# Reading mutations in a minibinder for a LytTR-type domain

The target is an HTH LytTR-type domain-containing protein from Mogibacterium.

Target sequence: MEKDGNGSKDVIPIITKERYCKIKVDEIEFIEQIESMLHIMTIEHQEYIFRGKIEDIVPIISGKSFYRVMKKLVVNFDNVQNMGKSTMNFVSGITYGIGRNNFLKARRAYKNYLYGYPPFLGREERHGSNVAETFEYQGREEDMEEE

Starting binder sequence: MKKEKIKKMKEVLSLIIEALNMVLKYLEKKGYSKDSAEYQNAKELIEKAKSEEAIKNLYVIYGSFLGMKKYGVLKTKKGKAIVRKIVKLRMELQ

Predicted starting complex, target first:
Amino acid sequence: MEKDGNGSKDVIPIITKERYCKIKVDEIEFIEQIESMLHIMTIEHQEYIFRGKIEDIVPIISGKSFYRVMKKLVVNFDNVQNMGKSTMNFVSGITYGIGRNNFLKARRAYKNYLYGYPPFLGREERHGSNVAETFEYQGREEDMEEE
Amino acid sequence: MKKEKIKKMKEVLSLIIEALNMVLKYLEKKGYSKDSAEYQNAKELIEKAKSEEAIKNLYVIYGSFLGMKKYGVLKTKKGKAIVRKIVKLRMELQ
Repeated sequence: MEKDGNGSKDVIPIITKERYCKIKVDEIEFIEQIESMLHIMTIEHQEYIFRGKIEDIVPIISGKSFYRVMKKLVVNFDNVQNMGKSTMNFVSGITYGIGRNNFLKARRAYKNYLYGYPPFLGREERHGSNVAETFEYQGREEDMEEE
Repeated sequence: MKKEKIKKMKEVLSLIIEALNMVLKYLEKKGYSKDSAEYQNAKELIEKAKSEEAIKNLYVIYGSFLGMKKYGVLKTKKGKAIVRKIVKLRMELQ
């Protein structure tokens, strides 16, 4: 049960009416669910957008370098080049901005990752509030201005 | 390589620019300094989307744009509609 580069188990299969393919987990920069659509962005500048739920992906990436920034967004710290002032800057050149509370937590997690500690994907030990960050992302409040 | 694909990529970029201009105006109303990281991030992304390299860099521009959905102006009925259209067009480009 040692995970020593068997590689072939570290893929996310995409099986849709339009295509069959696989996504190498170590190439993923981030995974985001927007409504019913999963967005998977990779270091090879390939995006995959398909119907799915992020909860179906989480078990596949468990035990890797993934950090759950919020309910519908996970990032692979292996492919984060650095943290900006309020952004996660990915190897591909993507600069992804997040709200301040989530950013401070992500930056602290990234610092621990750089020191060799595994990121906290799973959080969710016993918090039914693994969605607790949803309010802070959506309603944190630099964003709650007028519509 | 296909003219129809390039036309659709330009449409995605145009909608991204429209949404980002809404974000800039929103940030100004919220009192963000033009030196703030938030303002600069949005402004720089607009410049990338307007550049001659925008089509070649559409992947980076699109991925960076996804983070802008956090702003309340893009969570309004109008803002959500623009974002949905951007996502739909991007899916069609696959």

Every structure here is computed rather than measured, and every outcome comes from comparing predicted interfaces.

## 1. Leu66Glu + Arg84Tyr + Gln94Asn

How does the starting binder respond to these three mutations? They are predicted to be very harmful. Leu66, in the binder's third helix, lies against the target's Phe30 and His39, whereas glutamate brings a negative charge near the target's Glu32 and Glu47. The binder also loses Arg84's salt bridge to target Glu35 and Gln94's hydrogen bond to target Arg19, and its pose shifts. Charge repulsion is a plausible cause, though it is not tested alone.

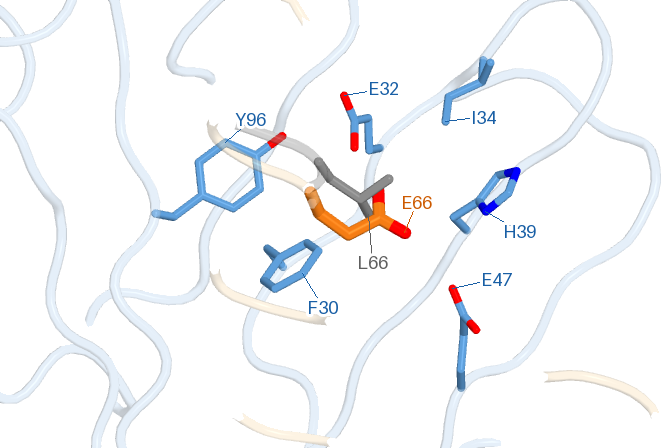
Leu66Glu near target Phe30, Glu32, His39 and Glu47, with the old side chain gray, the new one orange and target residues blue. In every panel, a dashed line is a polar contact in that particular model; the discussion ignores those that don't recur across predictions.

## 2. Gly63Lys

What happens when a third-helix glycine becomes lysine? The result is a large predicted loss. Gly63 just grazes the target's Phe30, Met41, Ile94 and Tyr96, and with lysine the binder finds no reliable placement. A long, charged side chain probably cannot fit against this largely nonpolar patch.

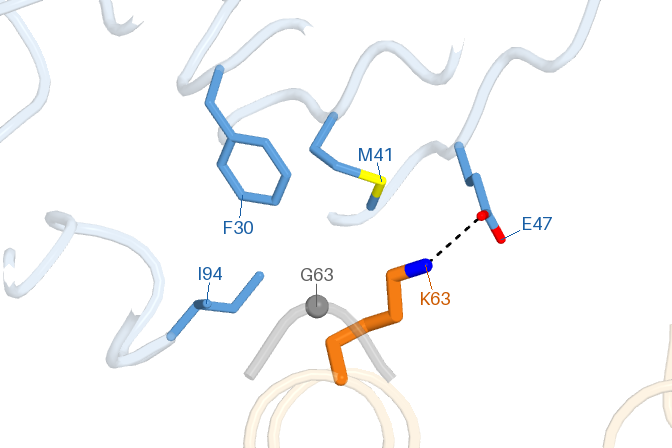
Gly63Lys beside target Phe30, Met41, Glu47 and Ile94.

## 3. Lys69Ala

What does shortening Lys69 do? It is predicted to be helpful, and this variant becomes the baseline. Lys69, in the third helix, pairs with the target's Glu32 and rests on its Ile34, while alanine keeps no lasting contact. However, the binder's Lys70 now takes over the salt bridge, and its Asn41 gains a hydrogen bond to the backbone of target Lys85. Removing one lysine may let its neighbour settle into a better arrangement.

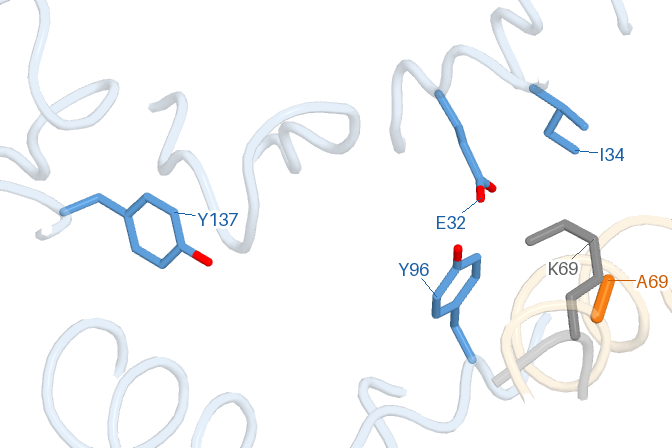
Lys69Ala near target Glu32, Ile34 and Tyr96.

## 4. Gly63Ser + Lys70Tyr + Tyr71Trp

How do a serine and two new aromatic side chains fare together? They are predicted to weaken binding greatly. Ser63 touches the target's Phe30 and Ile94. In the binder's loop, Tyr70 gives up the Glu32 salt bridge to lie against target Glu32, Met70, Lys72 and Leu73, and Trp71 reaches target Gln138. Meanwhile, the binder's Tyr59 and Val60 lose contact with target Gln46 and Gly93, respectively. The added bulk may unseat the third helix, but no single mutation can be blamed.

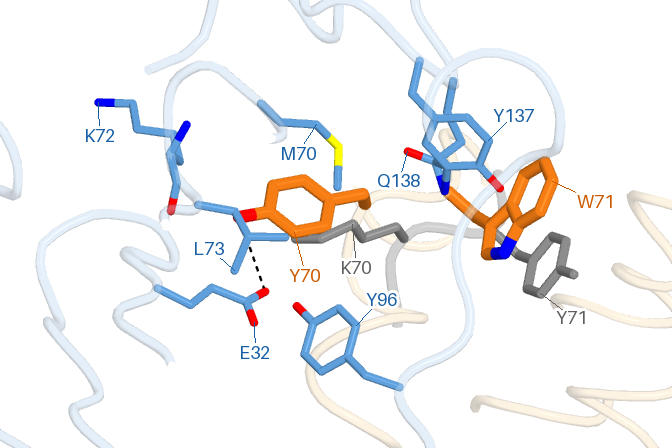
Lys70Tyr + Tyr71Trp among target Glu32, Met70, Lys72, Leu73 and Gln138.

## 5. Val60Ile

Does one more carbon at position 60 matter? The mutation is predicted to be harmless, and the baseline stays. Valine, in the third helix, rests on the target's Gly93, and isoleucine extends to the target's His45 and Ser92 as well. There seems to be room for it, but the extra contact brings no advantage.

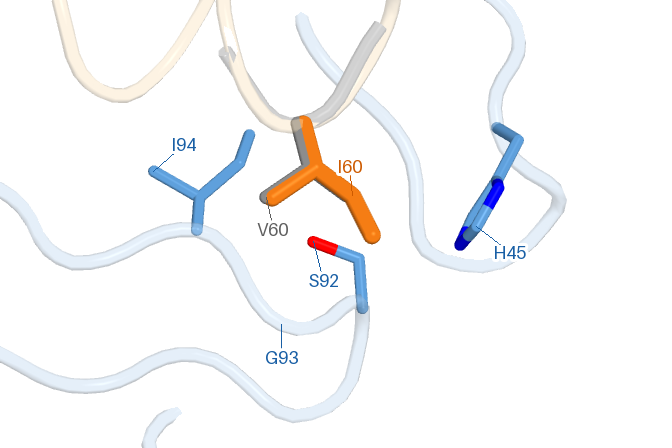
Val60Ile beside target His45, Ser92, Gly93 and Ile94.

## 6. Gln94Ile

What if the binder's last residue becomes nonpolar? Predicted binding is essentially unchanged. Glutamine hydrogen-bonds to the target's Arg19 and the backbone of its Ile49, while isoleucine simply leans on target Glu47 and Ile49. Hydrogen bonds at a chain end may be worth little, since water competes for them. The baseline keeps Gln94.

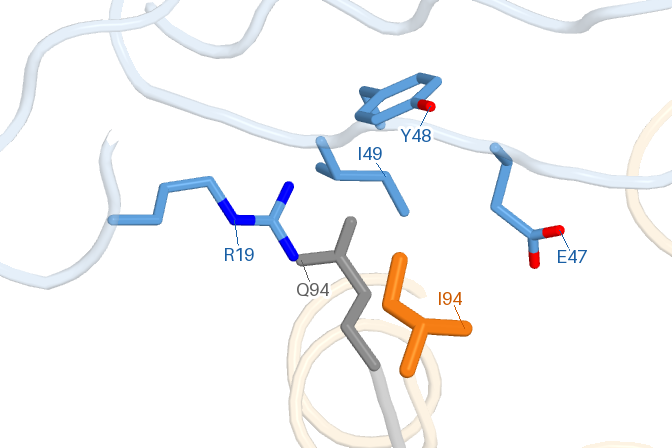
Gln94Ile near target Arg19, Glu47, Tyr48 and Ile49.

## 7. Val60Leu + Tyr62Glu + Gln94Glu

What comes of a leucine and two glutamates? A large predicted loss follows, with no dependable model of the complex. In the baseline, Tyr62 of the third helix hydrogen-bonds to the target's His39 and covers its Ile49. Glutamate removes that ring, and both new acids could repel the target's Glu47. Since positions 60 and 94 tolerate other mutations, Tyr62Glu is the leading suspect, though unproven.

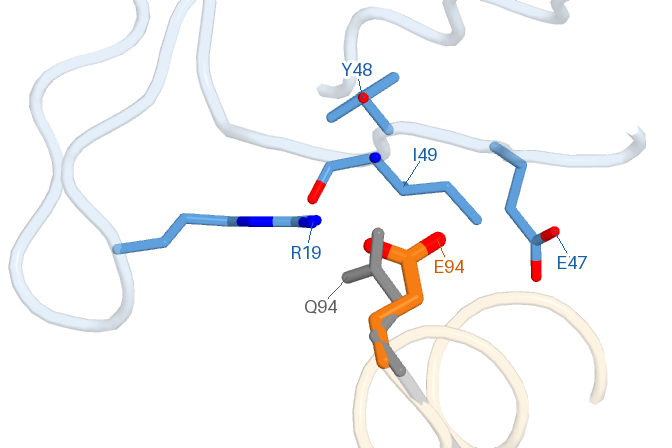
Gln94Glu, laid onto the baseline's pose, near target Arg19, Glu47 and Ile49.

## 8. Arg84Glu

How much does the charge at position 84 count? Reversing it is predicted to be harmless. Arg84, in the fourth helix, forms a salt bridge with Glu35 in a target loop, whereas glutamate holds no stable contact. The binder's Gln94 picks up a hydrogen bond to the backbone of target Glu47. The bridge appears dispensable, which suggests that losing it was not the main problem in variant 1. Arg84 is retained.

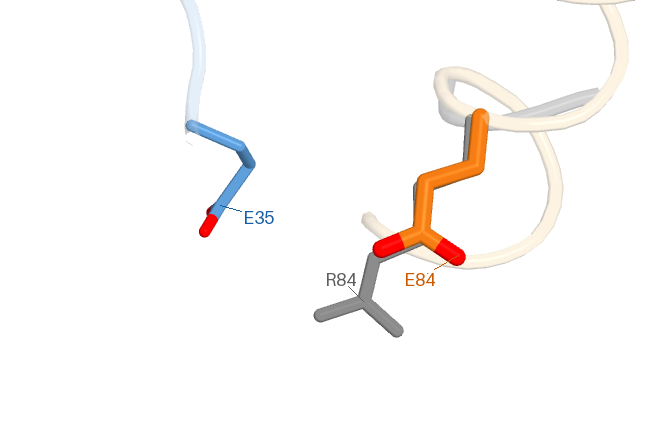
Arg84Glu opposite target Glu35.

## 9. Tyr32Ile

What is the effect of replacing a tyrosine in one of the binder's loops? There is no appreciable predicted change, and the baseline stands. Neither side chain stays in touch with the target, so this position probably contributes little to the interface.

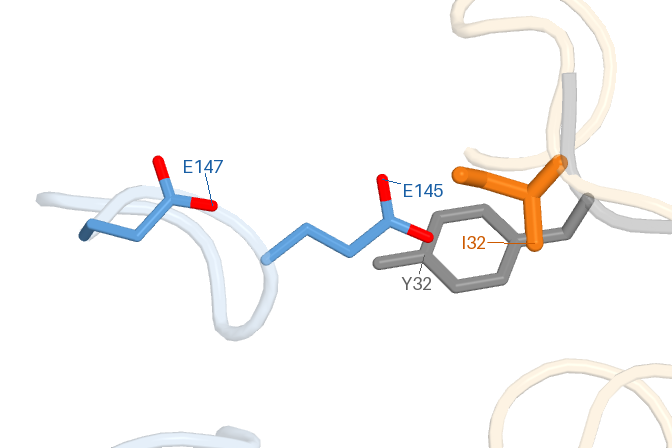
Tyr32Ile with target Glu145 and Glu147.

## 10. Ser64Asn + Lys70His + Val87Thr

How do these three polar replacements compare with the baseline? They yield a predicted gain, and all three join the baseline. Like serine, Asn64 in the third helix hydrogen-bonds to the backbone of target Thr95, but it also bonds to and rests on that side chain. His70 replaces the salt bridge to target Glu32 with a hydrogen bond and still touches target Met70. Thr87, in the fourth helix, sits on target His39 as valine did.

Elsewhere, the binder's Asn41 switches from target Lys85 to Ser86, and its Tyr59 gains a hydrogen bond to the backbone of target Gln46. The richer hydrogen bonding may explain the gain, but the credit belongs to the set.

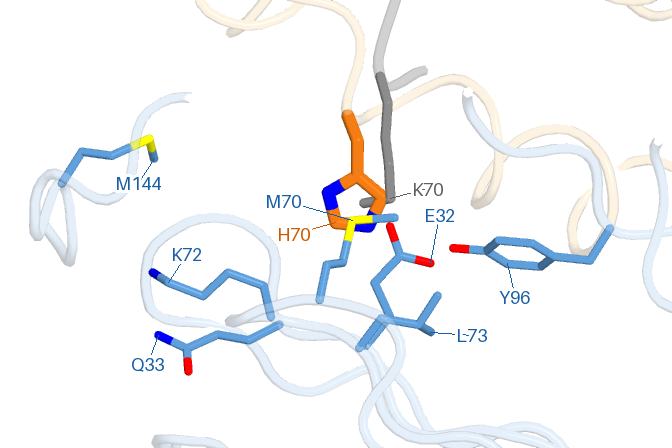
Lys70His near target Glu32, Met70 and Tyr96.

## 11. Glu38Asn + Arg90Gln + Gln94Met

What follows from removing two charges and ending in methionine? The combination is predicted to be harmless, leaving the baseline in place. Position 38, in the second helix, only skims the target with either residue. In the fourth helix, Gln90 hydrogen-bonds to target Glu47 where arginine made a salt bridge. Met94 spreads over target Glu47, Tyr48 and Ile49, while a few contacts elsewhere disappear. A neutral partner may suffice for Glu47, or small effects may cancel.

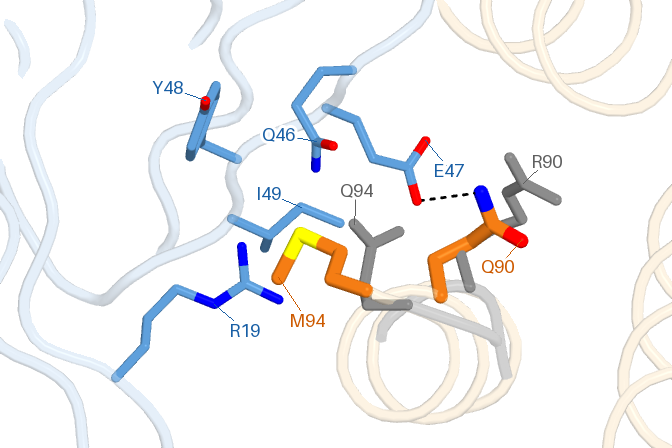
Gln94Met + Arg90Gln beside target Glu47, Tyr48 and Ile49.

## 12. Asn64Ser + Thr87Glu + Met91Glu

What happens when serine returns alongside two fourth-helix glutamates? The variant is predicted to be harmful. Ser64 keeps only the backbone hydrogen bond to target Thr95. Glu87 hydrogen-bonds to target His39 and touches target Met37, while Glu91 retains methionine's contact with target Ile49 but loses the one with Met37. A looser hold on Thr95 and charge beside nonpolar side chains could both contribute.

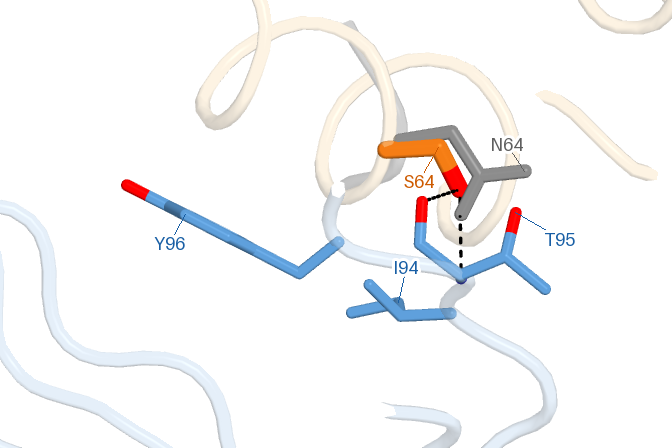
Asn64Ser beside target Ile94, Thr95 and Tyr96.

## 13. Tyr62Phe + Leu66Gly + Arg90Tyr

How does the binder take changes at three contacting positions? They are predicted to weaken binding severely, and no trustworthy pose emerges. Phenylalanine lacks the hydroxyl that Tyr62 offers target His39. Glycine removes the leucine that covers target Phe30, His39 and Met41, and it also tends to destabilize helices. Tyrosine cannot replace Arg90's salt bridge to target Glu47. Losing Leu66 is a likely contributor, but the effects cannot be separated.

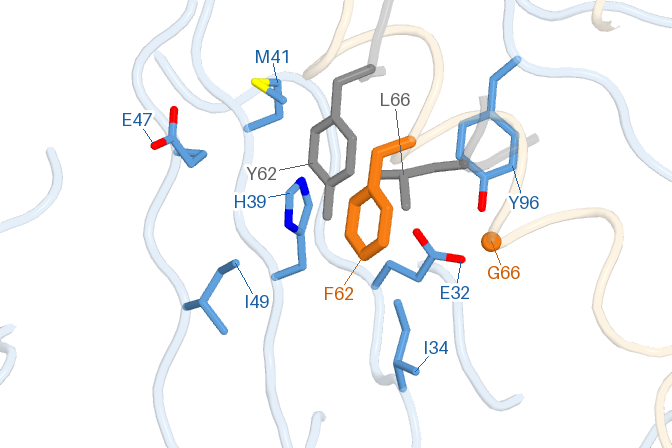
Leu66Gly + Tyr62Phe near target His39, Met41, Glu47 and Ile49.

## 14. Val60Ser + Gly63Ile + Ala69Phe

What does redistributing bulk along the third helix do? It produces a large predicted loss, leaving the binder's position uncertain. Serine is smaller and more polar than the valine that sits on target Gly93 and Ile94. Phenylalanine adds a ring where alanine only brushes target Glu32 and Ile34. Isoleucine probably crowds the tight site at position 63, as lysine seems to, although here the other mutations may share the blame.

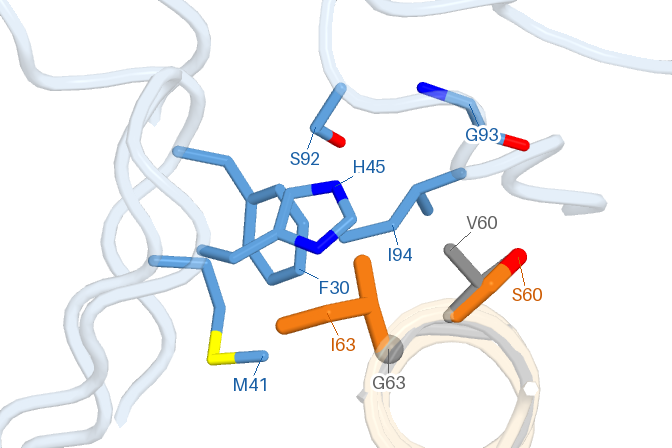
Gly63Ile + Val60Ser, laid onto the baseline's pose, near target Phe30, Met41, Gly93 and Ile94.

## 15. Val60Ile

How does this mutation behave on the present baseline? Again it is predicted to be harmless. Isoleucine preserves valine's contacts with the target's Gly93 and Ile94 and adds one with its His45. Either branched side chain seems adequate, and valine stays.

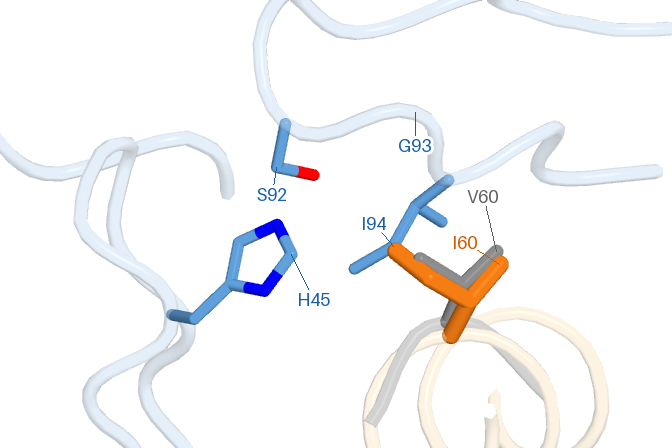
Val60Ile beside target His45, Gly93 and Ile94.

## 16. Ala37Val + Leu66Thr + Thr87Glu

What do valine, threonine and glutamate do in combination? They are predicted to be strongly harmful. Val37, in the second helix, hardly meets the target, much like alanine, and Glu87 again hydrogen-bonds to target His39. Thr66 only grazes target Phe30, Glu32 and Tyr96, giving up leucine's close packing. The binder's Tyr62 also loses target Ile49, and its Asn64 loses a hydrogen bond to target Thr95. Every replacement of Leu66 accompanies a large predicted loss, which suggests a need for nonpolar bulk there, though none is tested alone.

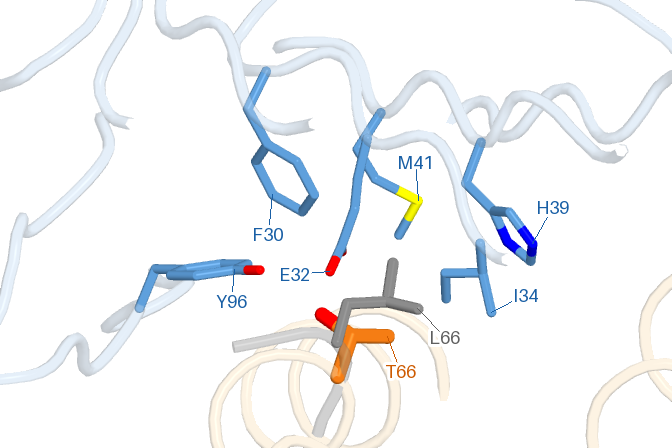
Leu66Thr near target Phe30, His39, Met41 and Tyr96.

## 17. Glu38Gln

What does neutralizing Glu38 change? The predicted effect is negligible, so the baseline is kept. Both glutamate and glutamine make only glancing contact with the target's Arg100, probably too little for the charge to matter.

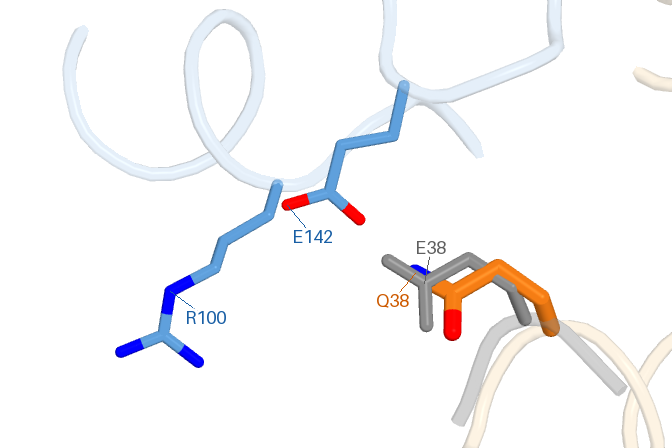
Glu38Gln with target Arg100 and Glu142.

## What the predictions favor

The best design is variant 10, which carries Ser64Asn + Lys69Ala + Lys70His + Val87Thr. It represents a large predicted gain over the start, and its interface is modelled with confidence.

Final binder sequence: MKKEKIKKMKEVLSLIIEALNMVLKYLEKKGYSKDSAEYQNAKELIEKAKSEEAIKNLYVIYGNFLGMAHYGVLKTKKGKAIVRKITKLRMELQ

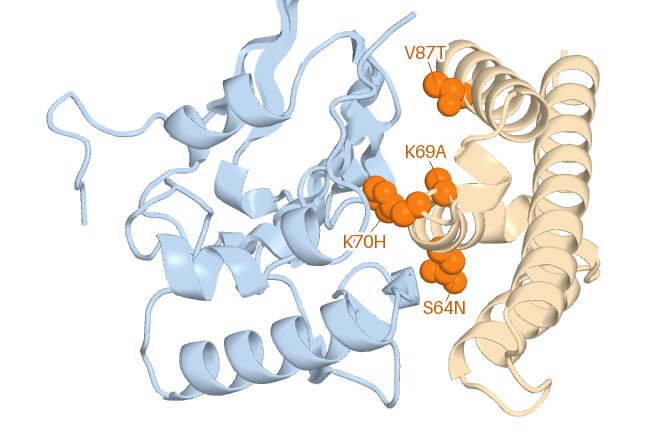
The final complex, with the target pale blue, the binder pale orange and side chains that differ from the start as orange spheres.

The predictions favor a third helix seated closely on the target's strands. Binder Tyr59, never mutated here, lies across target Met41, His45, Gln46, Glu47 and Ile94. Valine or isoleucine suits position 60, and glycine suits the cramped position 63. Tyr62 supplies a ring and a hydrogen bond to target His39, while Leu66 provides nonpolar cover for target Phe30, His39 and Met41.

Around this core, the predictions favor alanine over lysine at 69 and, as a set, Asn64 facing target Thr95, His70 facing target Glu32 and Thr87 against target His39. Met91 adds nonpolar contact with target Met37 and Ile49. Binder positions 32, 38, 84 and 94 look tolerant, and position 90 may accept a neutral hydrogen-bond donor.

The clearest thing to avoid is a large side chain at 63. On evidence from combined mutations, the predictions also disfavor shrinking Leu66, placing glutamate at 62, 66, 87 or 91, and adding aromatic bulk at 69 to 71.